The target is the bacterial large ribosomal subunit protein bL21.

Target sequence: MKAIIGISGRQFHVQDGDIIEIFRVNHKKGEQFSIQDISAIEKDGVLIVDKASLKNYSVLVEVVDEKKGEKIHVFKKKKKTGYHRKIGHRDYISVIKIIGIQTTDATS

Starting antibody Fv, numbered sequentially along each chain: VH: EVKLLESGPGLVAPSESLSITCTISGFSPTDHNVSWIRQPPGKGLEWLGVILKSGKTRFNSLFKSRLSITRDNSKSQVFLEMDSLQTDDTAMYYCAKAIGLNILDYWGQGTSVTVSS VL: EIVMTQSPKFMSTSIGDRVNITCKATQNVENNLTWYQQKPGQSPQALIFLISKRQTGVPARFTGSGSGTDFTLTINNVKSEDLADYFCLQTYSKPPTFGSGTKLEIK

All the structures and binding effects described here are computed, and none has been measured.

## Mutant 1: VL N32K

Q: In CDR-L1, VL Asn32 packs against target Gln102 and hydrogen-bonds to it and to the backbone of target Thr103. What does N32K do?

A: Predicted binding is greatly reduced, and the starting design stays. The mutant cannot be placed on the target with confidence. A long, charged lysine probably cannot reproduce the close hydrogen bonding of a compact amide.

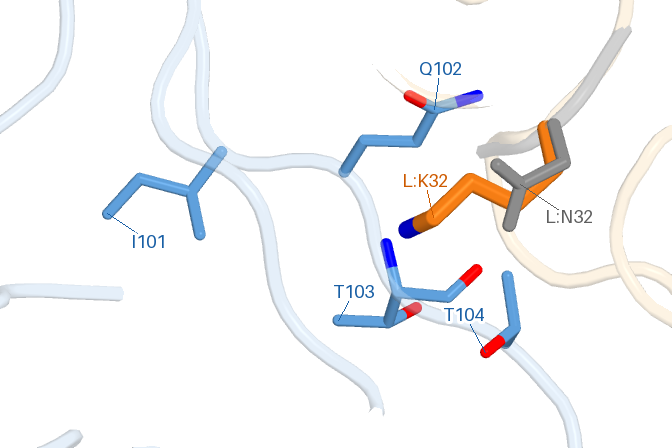
VL N32K laid onto the earlier pose near target Gln102 and Thr103, with the old side chain gray, the new one orange and the target blue. Each close-up shows one of several predicted models, with close polar atoms joined by dashes; some don't hold up in repeat predictions, and the text doesn't count them.

## Mutant 2: VL Y92R

Q: VL Tyr92, in CDR-L3, rests on target Thr103 and makes a backbone-to-backbone hydrogen bond with target Asp105. How does Y92R fare?

A: Predicted binding is essentially unchanged, so the edit is not kept. Arginine still rests on Thr103, and a salt bridge to Asp105 replaces the backbone bond. This looks like an even trade.

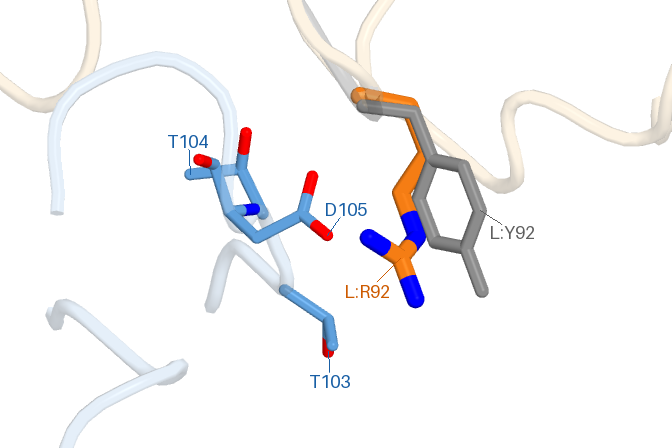
VL Y92R beside target Thr103, Thr104 and Asp105.

## Mutant 3: VL K53F

Q: VL Lys53, in CDR-L2, forms a salt bridge with target Asp16 and lies against target Ile99. What happens with K53F?

A: The mutant is predicted to bind far worse and is dropped. No reliable bound structure emerges. Phenylalanine might suit the greasy Ile99, but it cannot pair with Asp16, which is the likely problem.

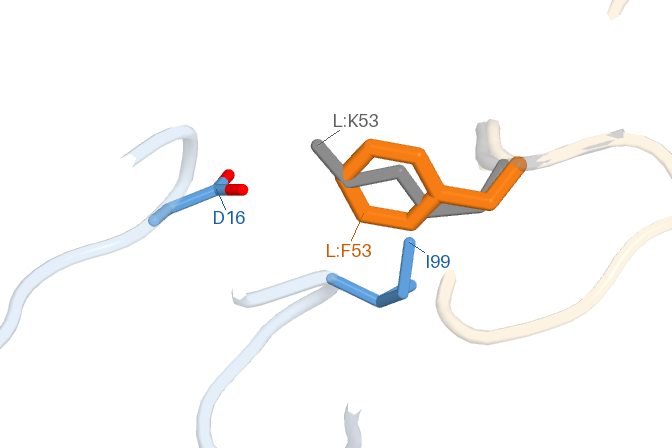
VL K53F laid onto the earlier pose near target Asp16 and Ile99.

## Mutant 4: VL K94R

Q: VL Lys94, in CDR-L3, only grazes target Ser108. What is the effect of K94R?

A: Predicted binding is improved, making this the best design so far. Arg94 packs on target Thr107 and hydrogen-bonds to it through its own backbone. VL Ser93 also gains a hydrogen bond to target Asp105, and VH Ile99 meets target Leu60. With the charge unchanged, arginine's broader tip may simply settle better against the target's C-terminal tail.

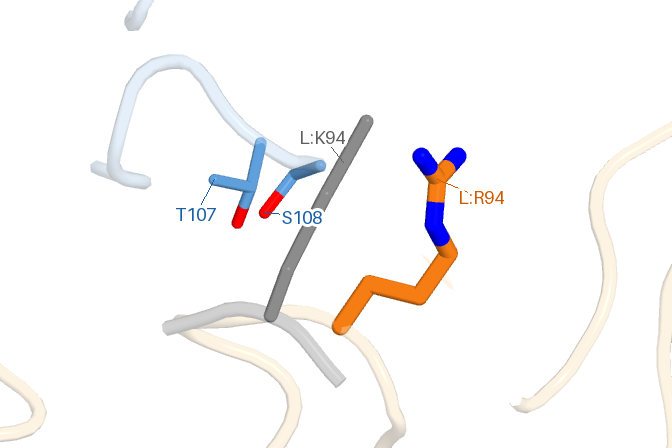
VL K94R beside target Thr107 and Ser108.

## Mutant 5: VL L50R

Q: VL Leu50, in CDR-L2, sits against target Gly100 and Gln102. How does the interface respond to L50R?

A: Predicted binding falls sharply, and the leucine stays. The mutant's position on the target is uncertain. Leucine lies close against a target strand, where a longer, charged side chain is probably hard to accommodate.

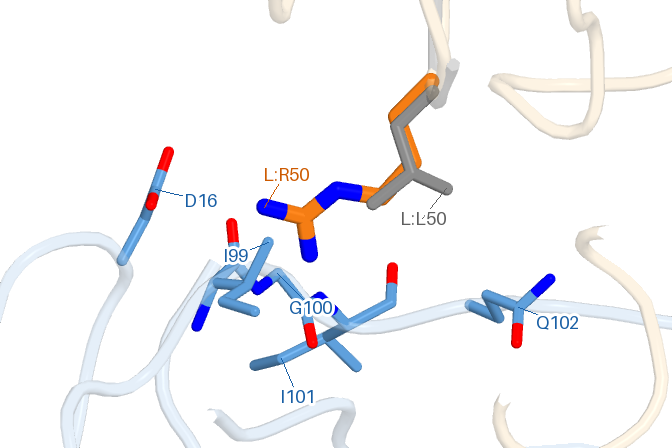
VL L50R laid onto the earlier pose near target Ile99, Gly100 and Gln102.

## Mutant 6: VH I103V

Q: In CDR-H3, VH Ile103 makes light contact with target Leu60 and Gln102. What comes of I103V?

A: This mutant is predicted to bind worse and is set aside. Valine brushes only Gln102. VL Leu50 picks up Leu60, but VL Arg94 loses its backbone bond to target Thr107. Isoleucine's extra carbon may help fill the space between the loop and the target.

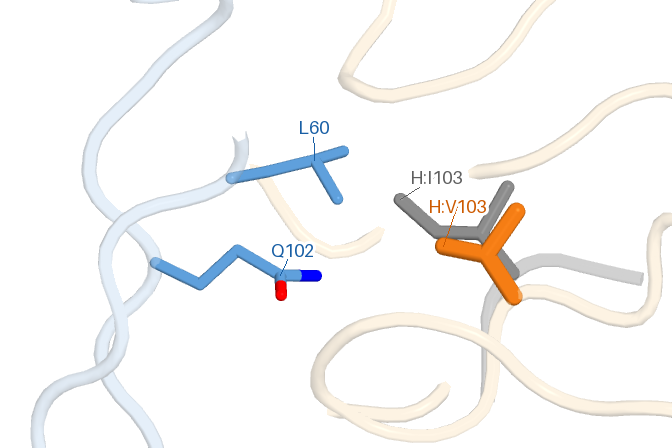
VH I103V beside target Leu60 and Gln102.

## Mutant 7: VH I103G

Q: What if the same VH Ile103, at the edge of target Leu60 and Gln102, is changed by I103G?

A: Predicted binding is greatly reduced, so isoleucine remains. Glycine makes no lasting contact. VL Asn32 loses its hydrogen bond to Gln102, and VL Tyr92 loses its packing on target Thr103 and its backbone bond to target Ser108. The penalty grows as the side chain shrinks, suggesting that its bulk supports the surrounding interface.

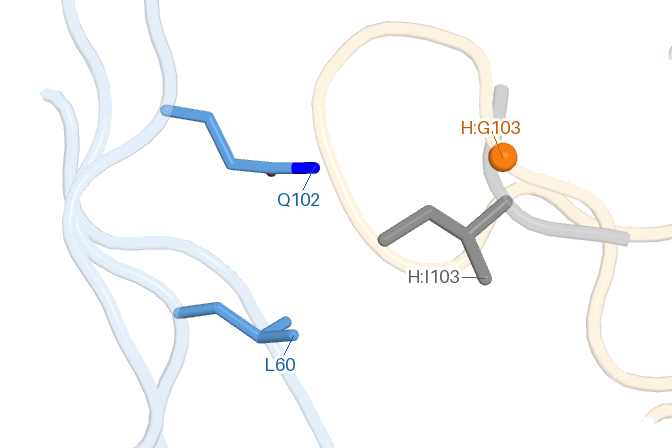
VH I103G beside target Leu60 and Gln102.

## Mutant 8: VL L33V

Q: VL Leu33, in CDR-L1, has no steady contact with the target. What does L33V do?

A: The mutant is predicted to bind better, and VL K94R + L33V becomes the best design so far. Valine stays clear of the target too, while target Leu60 swaps its contact with VH Ile99 for one with VL Leu50. The contacts do not explain the gain, though a subtle shift in the loops is possible.

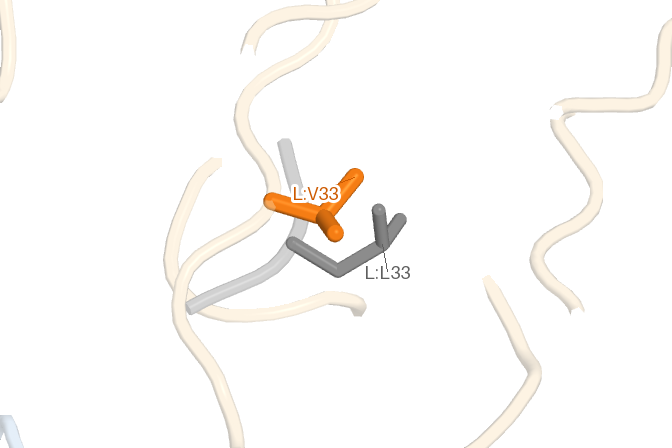
VL L33V, with no target residue close enough to draw.

## Mutant 9: VL N31K

Q: VL Asn31, in CDR-L1, hydrogen-bonds to the backbone of target Ile101 and Thr103. How does N31K turn out?

A: Predicted binding drops steeply, and the edit is discarded. Lysine finds no steady partner, and despite some new packing elsewhere, hydrogen bonds are lost from VL Asn32 to target Gln102 and from VL Arg94 to target Thr107. Asparagine's short amide seems well matched to this stretch of exposed backbone.

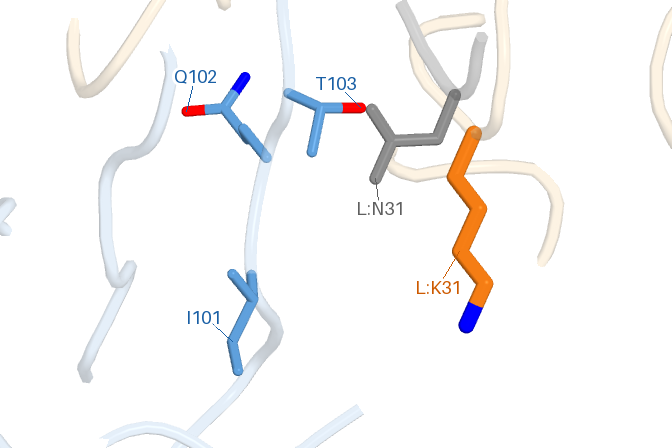
VL N31K beside target Ile101, Gln102 and Thr103.

## Mutant 10: VH G100D

Q: VH Gly100, in CDR-H3, lightly touches target Ser34, Ser58, Leu60 and Gln102. What follows from G100D?

A: The mutant is predicted to bind much worse and is not kept. Aspartate does hydrogen-bond to target Ser34, Gln36 and Ser58. However, neighboring VH Leu101 loses its backbone bond to Gln102 and its packing on target Thr104. Making room for a side chain probably displaces the loop, at a cost the new bonds cannot cover.

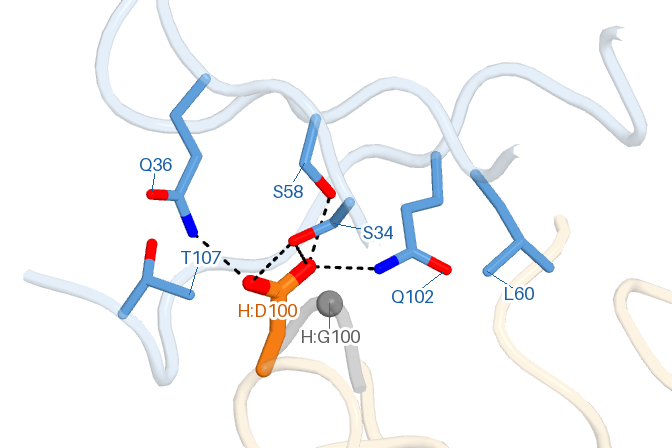
VH G100D among target Ser34, Gln36, Ser58, Leu60 and Gln102.

## Mutant 11: VH R58H

Q: VH Arg58, in CDR-H2, packs on target Ser108 and hydrogen-bonds to its backbone. What is the result of R58H?

A: Predicted binding is reduced, and arginine stays. Histidine has no steady target contact, and hydrogen bonds disappear from VL Tyr92 to Ser108 and from VL Ser93 to target Thr107. Arginine's reach likely helps hold the tail beside CDR-L3.

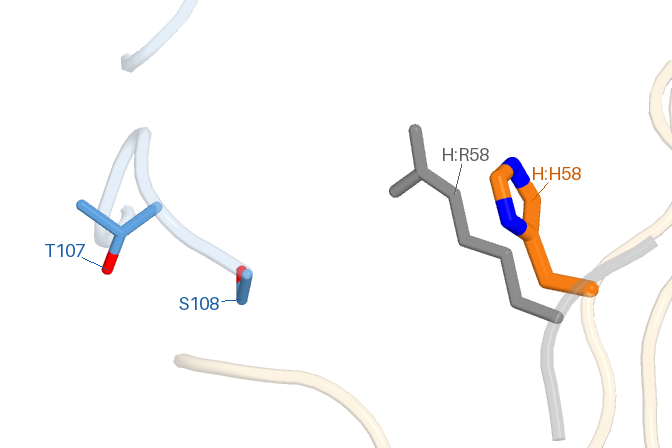
VH R58H near target Thr107 and Ser108.

## Mutant 12: VL S93L

Q: VL Ser93, in CDR-L3, hydrogen-bonds to target Asp105 and Thr107. How does S93L compare?

A: It is predicted to bind far worse, so serine is retained. Leucine merely skims target Asp105 and Ser108, and VL Arg94 loses its backbone bond to Thr107. This polar stretch appears to favor a small hydroxyl over a bulky hydrocarbon.

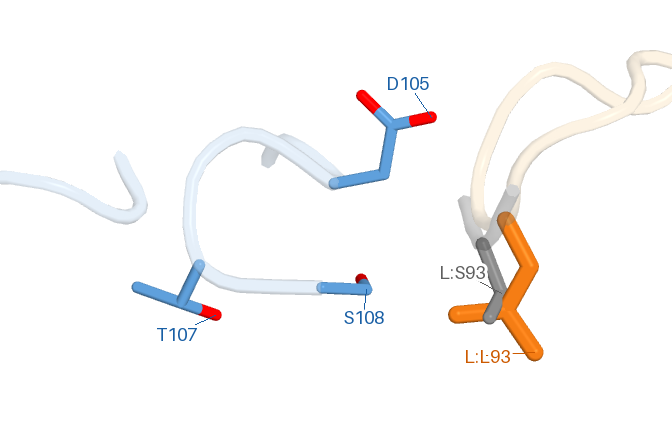
VL S93L beside target Asp105, Thr107 and Ser108.

## Mutant 13: VH G100Q

Q: Back at VH Gly100, close to target Ser34, Ser58, Leu60 and Gln102, what does G100Q do?

A: Predicted binding is greatly reduced, and glycine stays. Glutamine packs on Ser34, but VH Leu101 again loses its backbone bond to Gln102, and CDR-L3 loses hydrogen bonds to the tail. Since glutamine is neutral, crowding or altered loop shape fits both substitutions better than charge does.

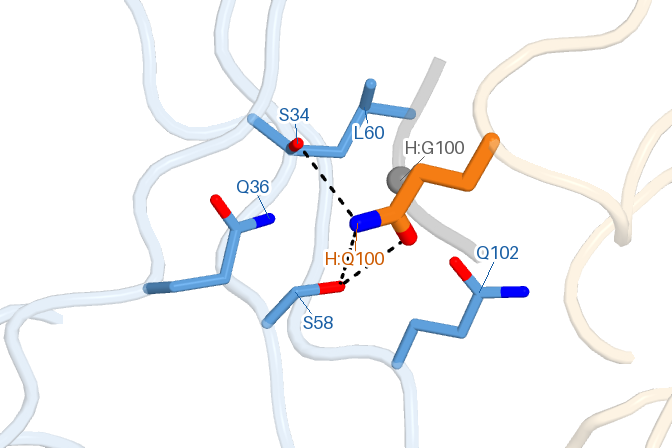
VH G100Q among target Ser34, Gln36, Ser58, Leu60 and Gln102.

## Mutant 14: VL N31D

Q: VL Asn31 bonds to the backbone of target Ile101 and Thr103. What happens with the similarly sized N31D?

A: The mutant is predicted to bind much worse and is dropped, with no trustworthy bound structure to inspect. Aspartate keeps the shape but adds a charge and cannot donate a hydrogen bond to a backbone carbonyl. Together with the lysine result, this suggests that both length and amide chemistry matter.

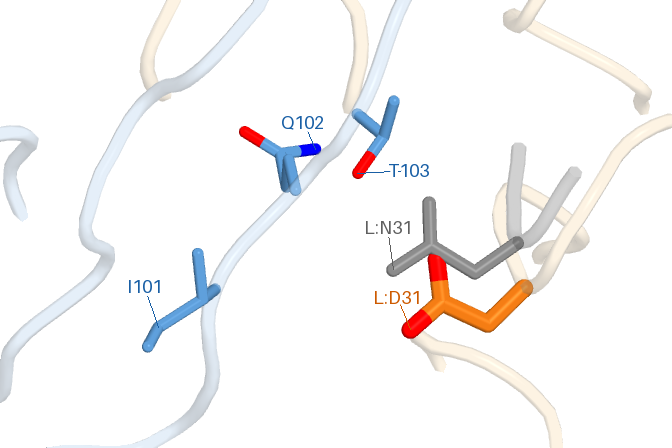
VL N31D laid onto the earlier pose near target Ile101, Gln102 and Thr103.

## Mutant 15: VH G100P

Q: How does G100P fare at VH Gly100, with its faint contacts to target Ser34, Ser58, Leu60 and Gln102?

A: Predicted binding suffers heavily, and the edit is rejected. The complex cannot be modelled with confidence. Proline adds bulk and restricts the backbone, so the loop may need the small size and flexibility that all three replacements take away.

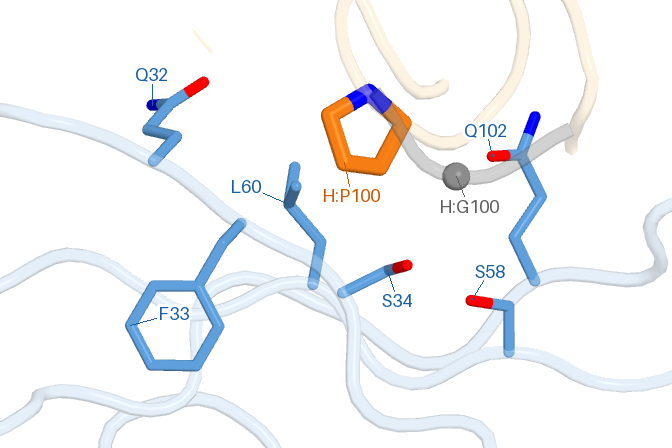
VH G100P laid onto the earlier pose near target Ser34, Ser58, Leu60 and Gln102.

## Mutant 16: VH L101F

Q: VH Leu101, in CDR-H3, packs on target Ser58, Gln102 and Thr104, and its backbone hydrogen-bonds to Gln102. What is the effect of L101F?

A: Predicted binding is improved, and this edit joins the best design so far. Phenylalanine keeps those contacts and also reaches target Asn56, Tyr57 and Ser108, while the VH Gly100 backbone gains a hydrogen bond to target Ser34. The broad ring probably covers more surface without pulling the loop off Gln102.

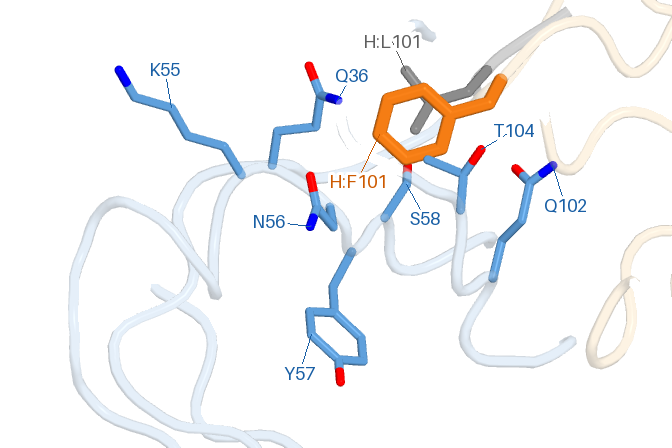
VH L101F beside target Asn56, Tyr57, Ser58, Gln102 and Thr104.

## Mutant 17: VL K53W

Q: VL Lys53 pairs with target Asp16 and leans on target Ile99. What comes of K53W?

A: The mutant is predicted to bind far worse, so lysine remains. Tryptophan packs on target Lys97 and Ile99, but the salt bridge is gone, and VL Ser93 and Arg94 let go of target Thr107. As with phenylalanine, an aromatic ring seems a poor substitute for the charge pair.

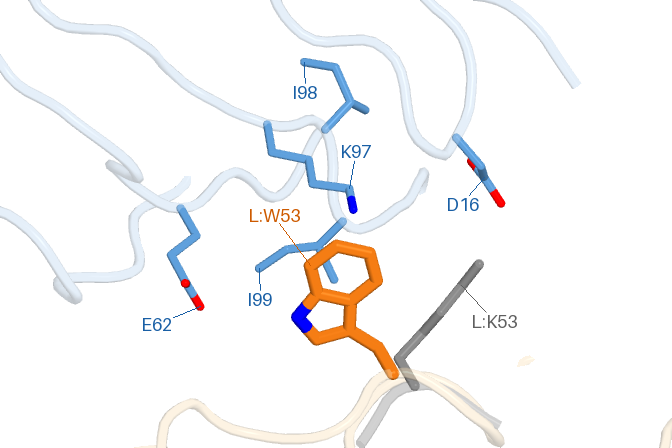
VL K53W near target Asp16, Lys97 and Ile99.

## Mutant 18: VH F101D

Q: VH Phe101 spreads over target Asn56, Tyr57, Ser58, Gln102, Thr104 and Ser108, with a backbone bond to Gln102. What does F101D do?

A: Predicted binding is reduced, and phenylalanine stays. Aspartate keeps the backbone bond but packs only on Thr104. VL Arg94 gains contacts with Ser108, while VL Tyr92 and Ser93 lose hydrogen bonds to the tail. The comparison of aspartate, leucine and phenylalanine suggests that broad nonpolar coverage is what pays here.

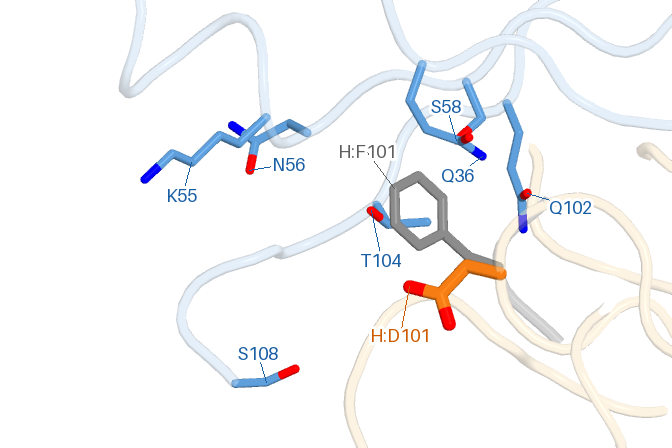
VH F101D near target Asn56, Ser58, Gln102, Thr104 and Ser108.

## What this target wants

The best design overall combines VL K94R + L33V with VH L101F. It is predicted to bind far better than the starting design, and its interface is modelled with confidence.

Final sequence: VH: EVKLLESGPGLVAPSESLSITCTISGFSPTDHNVSWIRQPPGKGLEWLGVILKSGKTRFNSLFKSRLSITRDNSKSQVFLEMDSLQTDDTAMYYCAKAIGFNILDYWGQGTSVTVSS VL: EIVMTQSPKFMSTSIGDRVNITCKATQNVENNVTWYQQKPGQSPQALIFLISKRQTGVPARFTGSGSGTDFTLTINNVKSEDLADYFCLQTYSRPPTFGSGTKLEIK

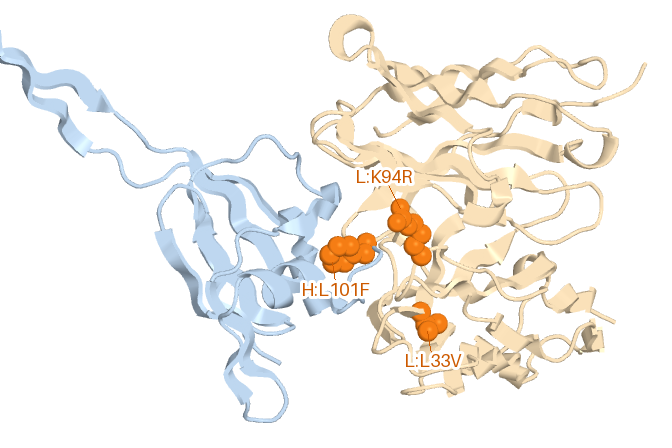
The whole final complex, with the target pale blue, the binder pale orange and the side chains that differ from the start as orange spheres.

The interface centers on the target strand from Ile99 to Thr103, especially Gln102. Along it, the predictions favor short, neutral amides at VL 31 and 32 for hydrogen bonding, and leucine at VL 50 for packing. At VL 53 they favor a lysine that can both lie on target Ile99 and pair with target Asp16.

In CDR-H3, they favor glycine at VH 100, a large aromatic at VH 101 with its backbone bonded to target Gln102, and the full bulk of isoleucine at VH 103.

For the target's tail, from Asp105 to Ser108, the preferred partners are serine at VL 93 and arginines at VL 94 and VH 58. VL 92 accepts either tyrosine or arginine. Away from the contact surface, valine is favored at VL 33, for reasons that remain unclear.

The predictions argue against charges at VL 31, 32 and 50, aromatics at VL 53, a bulky hydrophobe at VL 93, and shorter side chains at VH 58, 101 and 103. They also argue against replacing VH Gly100, even when the new side chain makes hydrogen bonds of its own.